Minibinder variants against an Acetobacteraceae HNH endonuclease domain-containing protein

Target sequence: MAAAMTWSDPARDVAFPRARALTLMTEGHIVHCVWSGKRLTADNLDVDHCLPWSAWPCSDLWNLMPTDRRVNQVSKRDRLPSAEALTAAEDSISTWWTAAYLQPGDPILPARFRAEAVASLPGITISGSPDSKTIYTALGLQRVRLRQNQGVPEWAWRS

Starting binder: MAKIRFSVEEIDGRKVIRIESLDANPEEIVRIFGASKRASEVAIEYLEENFPENKELIERLKRRR

Here is the predicted structure of the unmutated complex.
């Protein structure tokens, strides 16, 4: 009975961000892998948990990144991005959040994105409406907590 | 008034999202919230409270969880 009868299918968790990425592409926008910078298409797109599901089961939108399938499946897998990898990805991550969640014509999605960040990231105050920089900084702090508390293996992207 | 307002509350050491107000129809709610466990739970609670007659939509969200 202690079985995780609840949320055990991460493929369902990534469906919404994947659909957002595909819609952006159909609308003529270029979506890049947050790690390698490679232009994504329907054929090479994966959605990755930036902080890996195996270390911390969190599928809130801020944690779900468009990535090249080969980078995600072969290189990163379930490892924690190193501080260097995350720093190098900051602009790409911010661009992704803005395009996918913060610039839609529907104001509901930006509110969902920010509320999820407030709910899951310990470094964000409940009374705030955090901007992308605040959320990115809190993501980096959570990376540090996972590294220190669980010893999750780190991953560095090599171009 | 904003189209949607959220609150975040701490219950039993967990932060829980609630929708305080939402200017959207039930189908928009399902479309926007239907993919993740957290999003589905937030939407289901709101739909059961405010649109309980939409049983098929609520059950569709519950099946996706």
């Amino acid at each position: 009975m202690a079985a995780a009868m609840t949320w055990s299918d991460p493929a369902r968790d990534v469906a919404f961000p994947r659909a957002r990425a595909l819609t952006l592409m159909t609308e003529g926008h270029i979506v890049h892998c947050v790690w390698s910078g490679k232009r994504l298409t329907a054929d090479n797109l994966d959605v990755d948990h930036c902080l890996p599901w195996s270390a911390w089961p969190c599928s809130d939108l801020w944690n779900l990144m468009p990535t090249d399938r080969r980078v995600n499946q072969v290189s990163k897998r379930d490892r924690l991005p190193s501080a260097e990898a995350l720093t190098a990805a900051e602009d790409s991550i911010s661009t992704w959040w803005t395009a996918a969640y913060l610039q839609p014509g529907d104001p509901i999605l930006p509110a969902r994105f920010r509320a999820e960040a407030v709910a899951s990231l310990p470094g964000i105050t409940i009374s705030g409406s955090p901007d992308s920089k605040t959320i990115y900084t809190a993501l980096g702090l959570q990376r540090v907590r996972l590294r220190q508390n669980q010893g999750v293996p780190e991953w560095a992207w090599r171009s | 008034m904003a189209k949607i307002r959220f609150s975040v509350e701490e219950i039993d050491g967990r932060k829980v999202i609630r929708i305080e107000s939402l200017d959207a129809n039930p189908e928009e709610i399902v479309r926007i919230f239907g993919a993740s466990k957290r999003a589905s739970e937030v939407a289901i609670e709101y739909l059961e409270e405010n649109f309980p007659e939409n049983k098929e939509l609520i059950e569709r969200l519950k099946r996706r969880r």

All structures and binding effects here are model predictions, and experiments might show something different.

1. The swap is F to T at position 33, in the binder's first helix, where the ring lies against target I108 and R112. With it introduced, predicted affinity falls. The variant has no reliable placement, perhaps because threonine is too small to cover that patch.

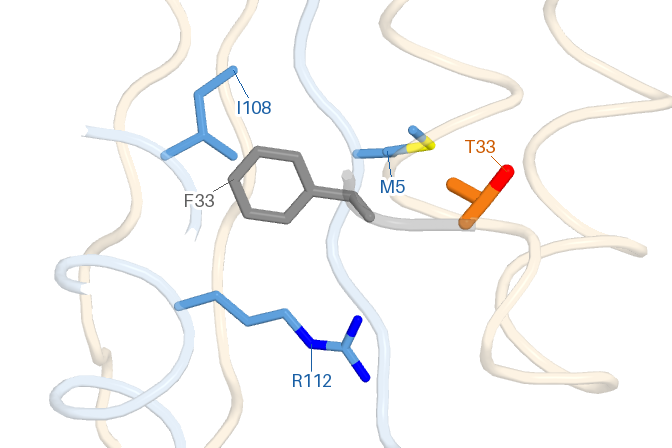
F to T at position 33 near target I108 and R112, with the old side chain gray, the new one orange and target residues blue. Dashes in these pictures mark polar contacts in a single prediction; only those that persist from model to model count as bonds in the text.

2. Next is F to L at position 33, again replacing the ring against target I108 and R112. Predicted binding worsens. The docking is uncertain, which suggests that hydrophobicity alone cannot replace a broad aromatic face.

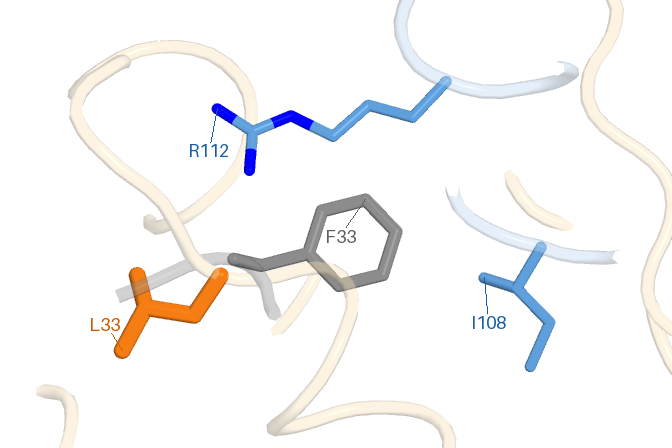
F to L at position 33, with target I108 and R112.

3. S to G at position 36 removes a loop side chain that only grazes target W7, D13, S59 and R112. This leaves predicted affinity about the same. Glycine just brushes D13, and contacts gained and lost elsewhere may cancel out. The baseline keeps serine.

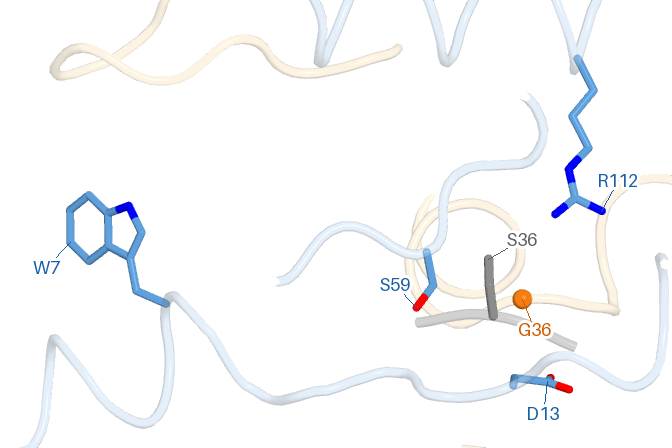
S to G at position 36, with target W7, D13, S59 and R112.

4. F to D at position 33 puts an acid in place of the ring beside target I108 and R112. With it present, the binder's hold is expected to loosen. No dependable binding mode emerges; any attraction to R112 apparently fails to repay the lost nonpolar surface.

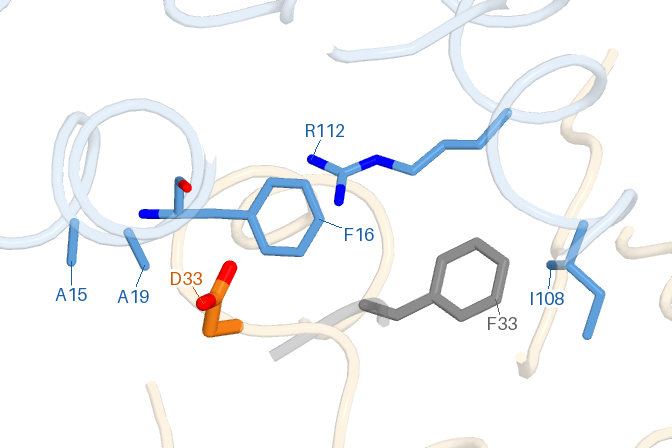
F to D at position 33, overlaid on the earlier pose, with target I108 and R112.

5. S to L at position 36 enlarges the loop residue that skims target W7, D13, S59 and R112. The variant's predicted affinity trails the baseline's. Its placement is unresolved. Since glycine is tolerated, the loop may simply lack room for leucine.

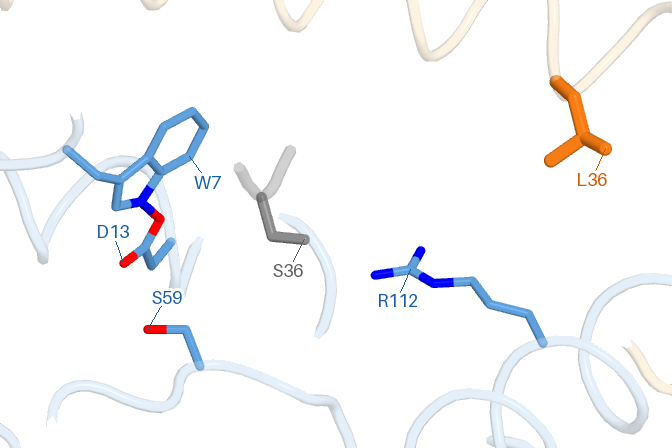
S to L at position 36, overlaid on the earlier pose, with target W7, D13, S59 and R112.

6. A to H at position 39 changes a second-helix residue in marginal contact with target R112 and E116. The swap is predicted to make the binder bind worse. The complex is uncertain, possibly because the ring crowds a close approach between helices.

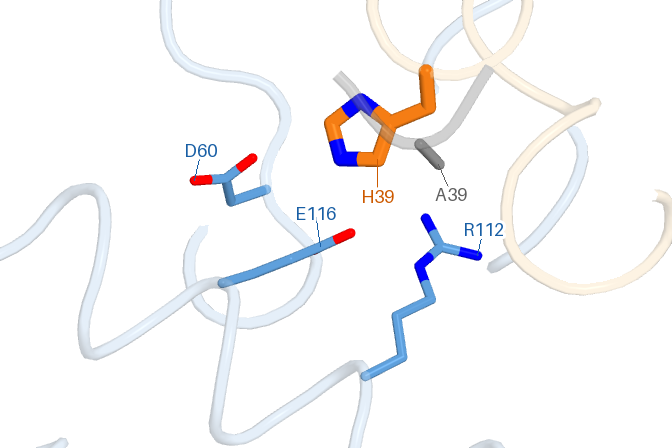
A to H at position 39, overlaid on the earlier pose, with target D60, R112 and E116.

7. R to I at position 38 replaces a second-helix arginine that forms a salt bridge with target D60. Modelled affinity drops. The variant finds no convincing position, plausibly because isoleucine has neither arginine's reach nor its charge.

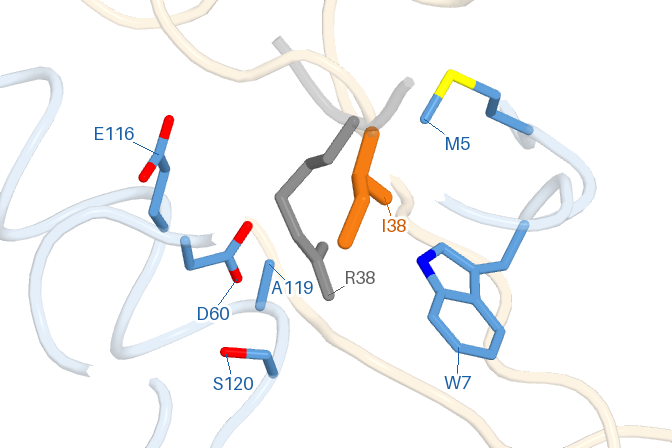
R to I at position 38, with target D60 and nearby E116, A119 and S120.

8. V to I at position 42 lengthens a second-helix side chain with no consistent target contact. Predicted binding improves greatly, and this variant becomes the baseline. I42 lightly touches target A115 and A119, and the binder shifts, gaining hydrogen bonds from its A2 and I4 backbone to target P107 and S129. The added methylene may favor this new seating, as its own contacts seem too slight to explain the gain.

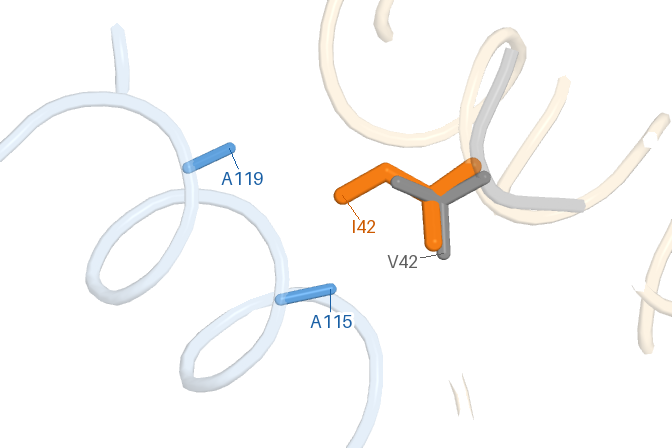
V to I at position 42, with the old binder overlaid on the new pose beside target A115 and A119.

9. A to D at position 35 adds charge to a loop residue that just reaches target R112. This lowers predicted affinity sharply. D35 forms a salt bridge with R112 and meets target F16, but the binder moves and loses the hydrogen bonds to P107 and S129. The new charge pair probably comes at the cost of the wider fit.

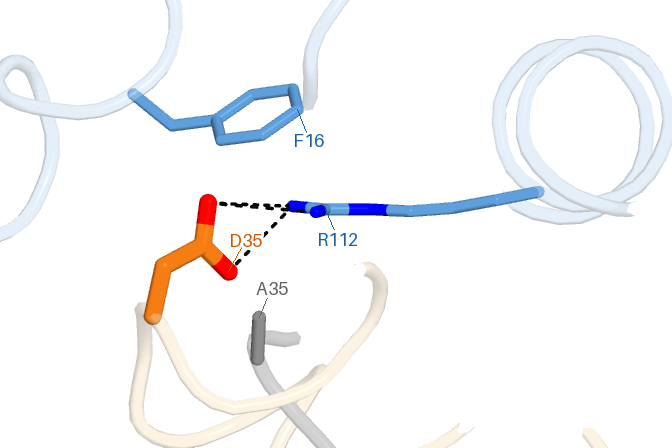
A to D at position 35, with target F16 and R112.

10. S to V at position 7 alters a first-strand residue in faint contact with target S127. The binder's hold is expected to loosen greatly. There is no trustworthy docking, and the old contact explains little, though a small polar group may suit the spot.

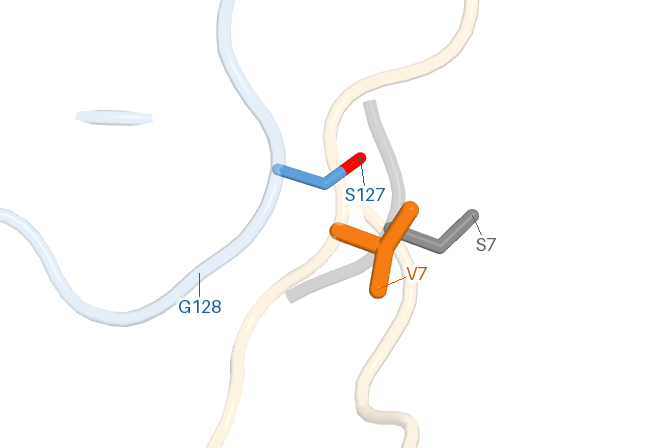
S to V at position 7, overlaid on the earlier pose, with target S127 and G128.

11. L to K at position 22 changes a second-strand residue that grazes target A111. Predicted affinity falls far short of the baseline's. The variant cannot be placed reliably. With so little contact at stake, the charge may be disturbing the binder's own packing.

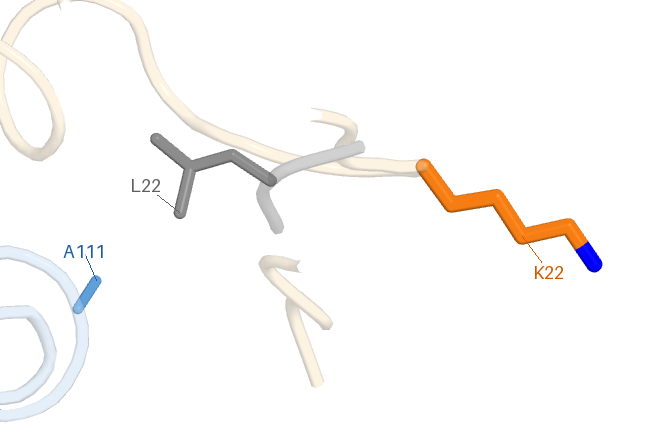
L to K at position 22, overlaid on the earlier pose, with target A111.

12. F to Y at position 6 adds a hydroxyl to a first-strand ring resting on target R114, A115, V118 and P130; the residue's backbone hydrogen-bonds to target G128. The binder is predicted to bind better, and the baseline now includes Y6. Tyrosine keeps A115, V118 and the G128 bond, while the other ring contacts and the bonds to P107 and S129 disappear. The contacts do not explain the improvement.

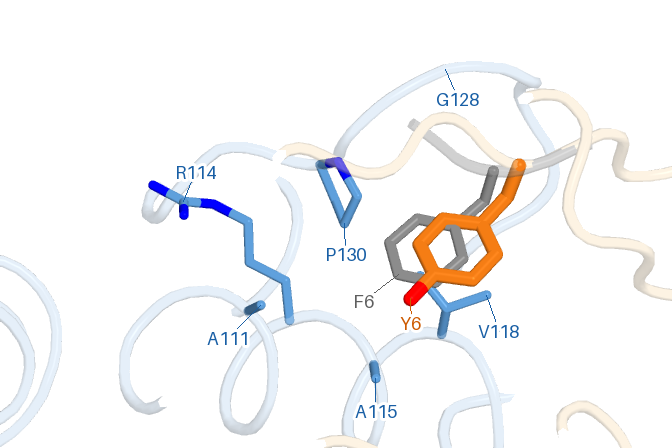
F to Y at position 6, with target R114, A115, V118, G128 and P130.

13. R to K at position 38 keeps the charge of a residue that now lies along target A119 and S120. Predicted affinity plunges. Lysine retains only A119, and the binder shifts, pulling its F33 off target A115. Arginine's length and flat guanidinium group seem to matter beyond charge.

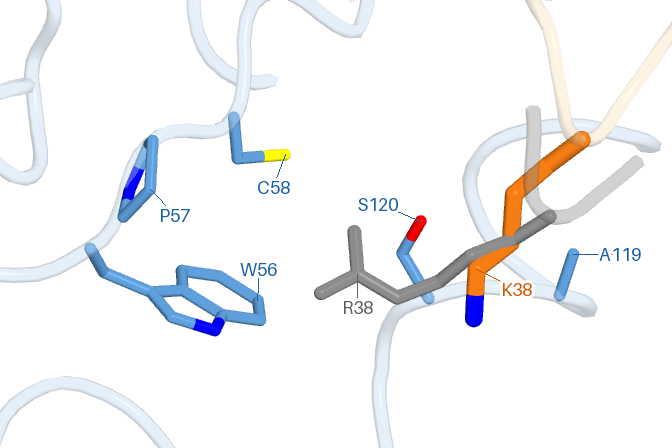
R to K at position 38, with target A119 and S120.

14. A to V at position 39 adds bulk where alanine skims target A115, E116 and A119. Computed binding is much worse. Valine presses against A115 and E116, but binder S36 loses a hydrogen bond to target D60 and binder I42 leaves A119. As with histidine, a larger side chain may wedge the helices apart.

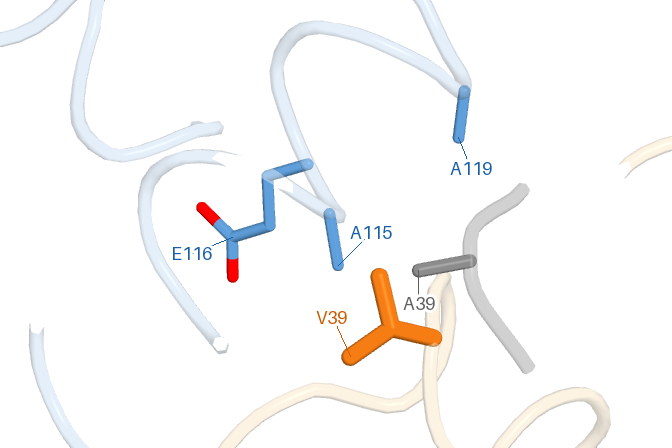
A to V at position 39, with target A115, E116 and A119.

15. Y to W at position 6 enlarges the ring that covers target A115 and V118. This reduces predicted affinity. Tryptophan keeps those contacts, reaches target R114 and adds a hydrogen bond to the G128 backbone. The contacts give no reason for the decline, though the larger ring may fit with strain.

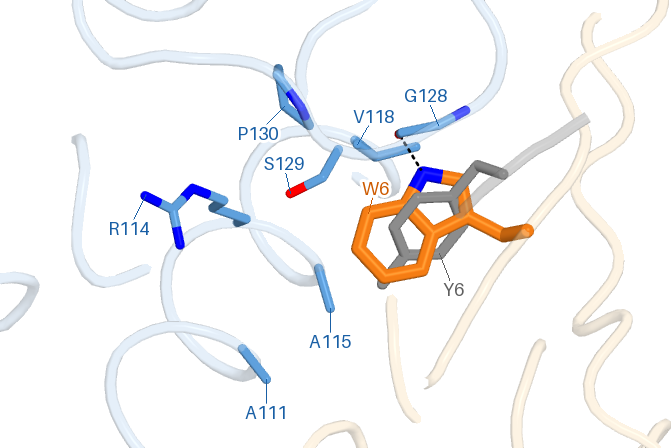
Y to W at position 6, with target R114, A115, V118 and G128.

16. R to T at position 38 shortens the side chain lying over target A119 and S120. The modelled hold weakens greatly. Threonine instead meets target E116 and hydrogen-bonds to D60, while the binder shifts and its first helix loses contacts with I108 and A111. Arginine's reach again appears important for seating the binder.

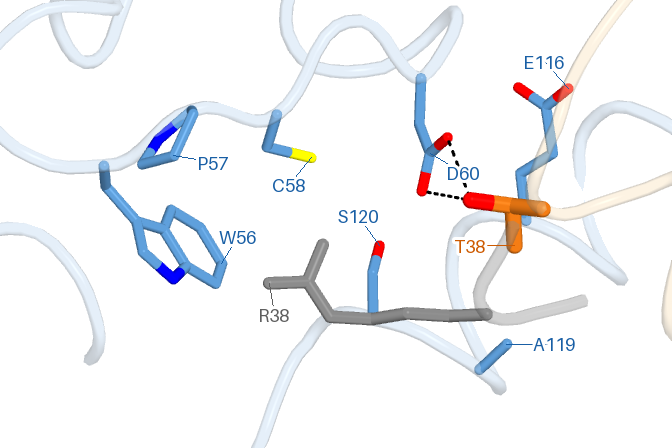
R to T at position 38, with target D60, E116, A119 and S120.

17. R to K at position 31 changes a first-helix residue that leans on target I108. Predicted affinity roughly equals the baseline's, and arginine stays. Lysine only brushes I108 and R112, suggesting that this contact contributes little.

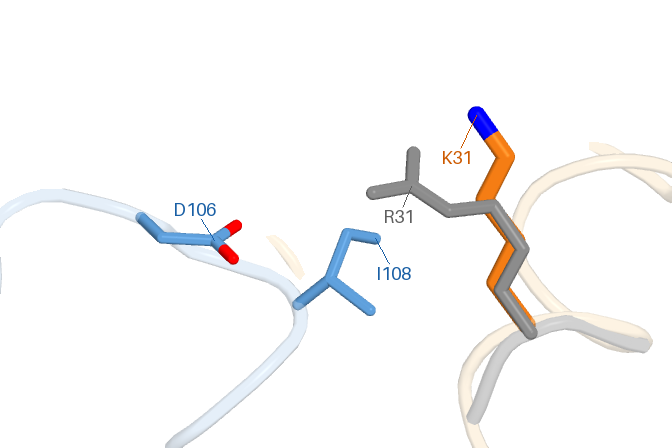
R to K at position 31, with target D106 and I108.

18. I to M at position 32 replaces a branched first-helix side chain seated against target I108 and A111. The binder is predicted to bind far worse. Methionine keeps only I108, the binder moves, and the bond from its S36 to target D60 is lost. Isoleucine's compact, stiffer shape probably fits this surface better.

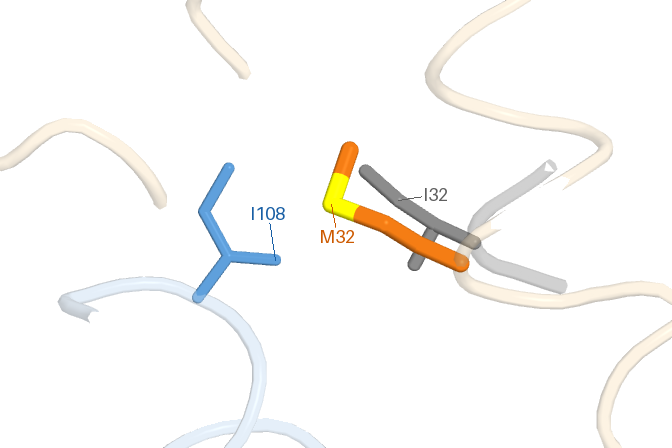
I to M at position 32, with the old binder overlaid on the new pose beside target I108.

The best design is variant 12, which carries V to I at position 42 and F to Y at position 6. It has a confidently modelled interface and is predicted to bind far better than the starting binder.

Final binder: MAKIRYSVEEIDGRKVIRIESLDANPEEIVRIFGASKRASEIAIEYLEENFPENKELIERLKRRR

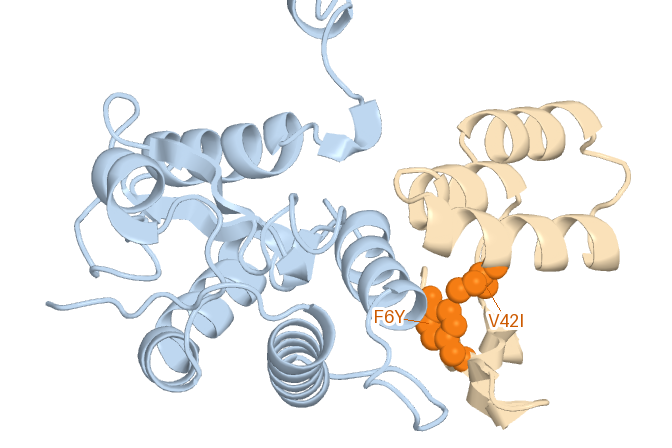
The final complex, with the target pale blue, the binder pale orange and the side chains that differ from the start as orange spheres.

The predictions favor close nonpolar coverage of the target's helical face at I108, A111, A115, V118 and A119. On the binder, that means isoleucine at 32 and 42, phenylalanine at 33, and tyrosine over phenylalanine or tryptophan at 6. Long R38 lies across target A119 and S120. Binder Y6, V8 and K15 also hydrogen-bond to the target between V118 and G128, although positions 8 and 15 are untested.

The models prefer small residues at binder positions 35, 36 and 39, serine at 7 and leucine at 22, while position 31 accepts arginine or lysine. They disfavor extra bulk at 36 or 39, an acid at 33 or 35, and shorter side chains at 38. An added salt bridge or hydrogen bond is no guarantee of better predicted binding, especially when it displaces the rest of the binder.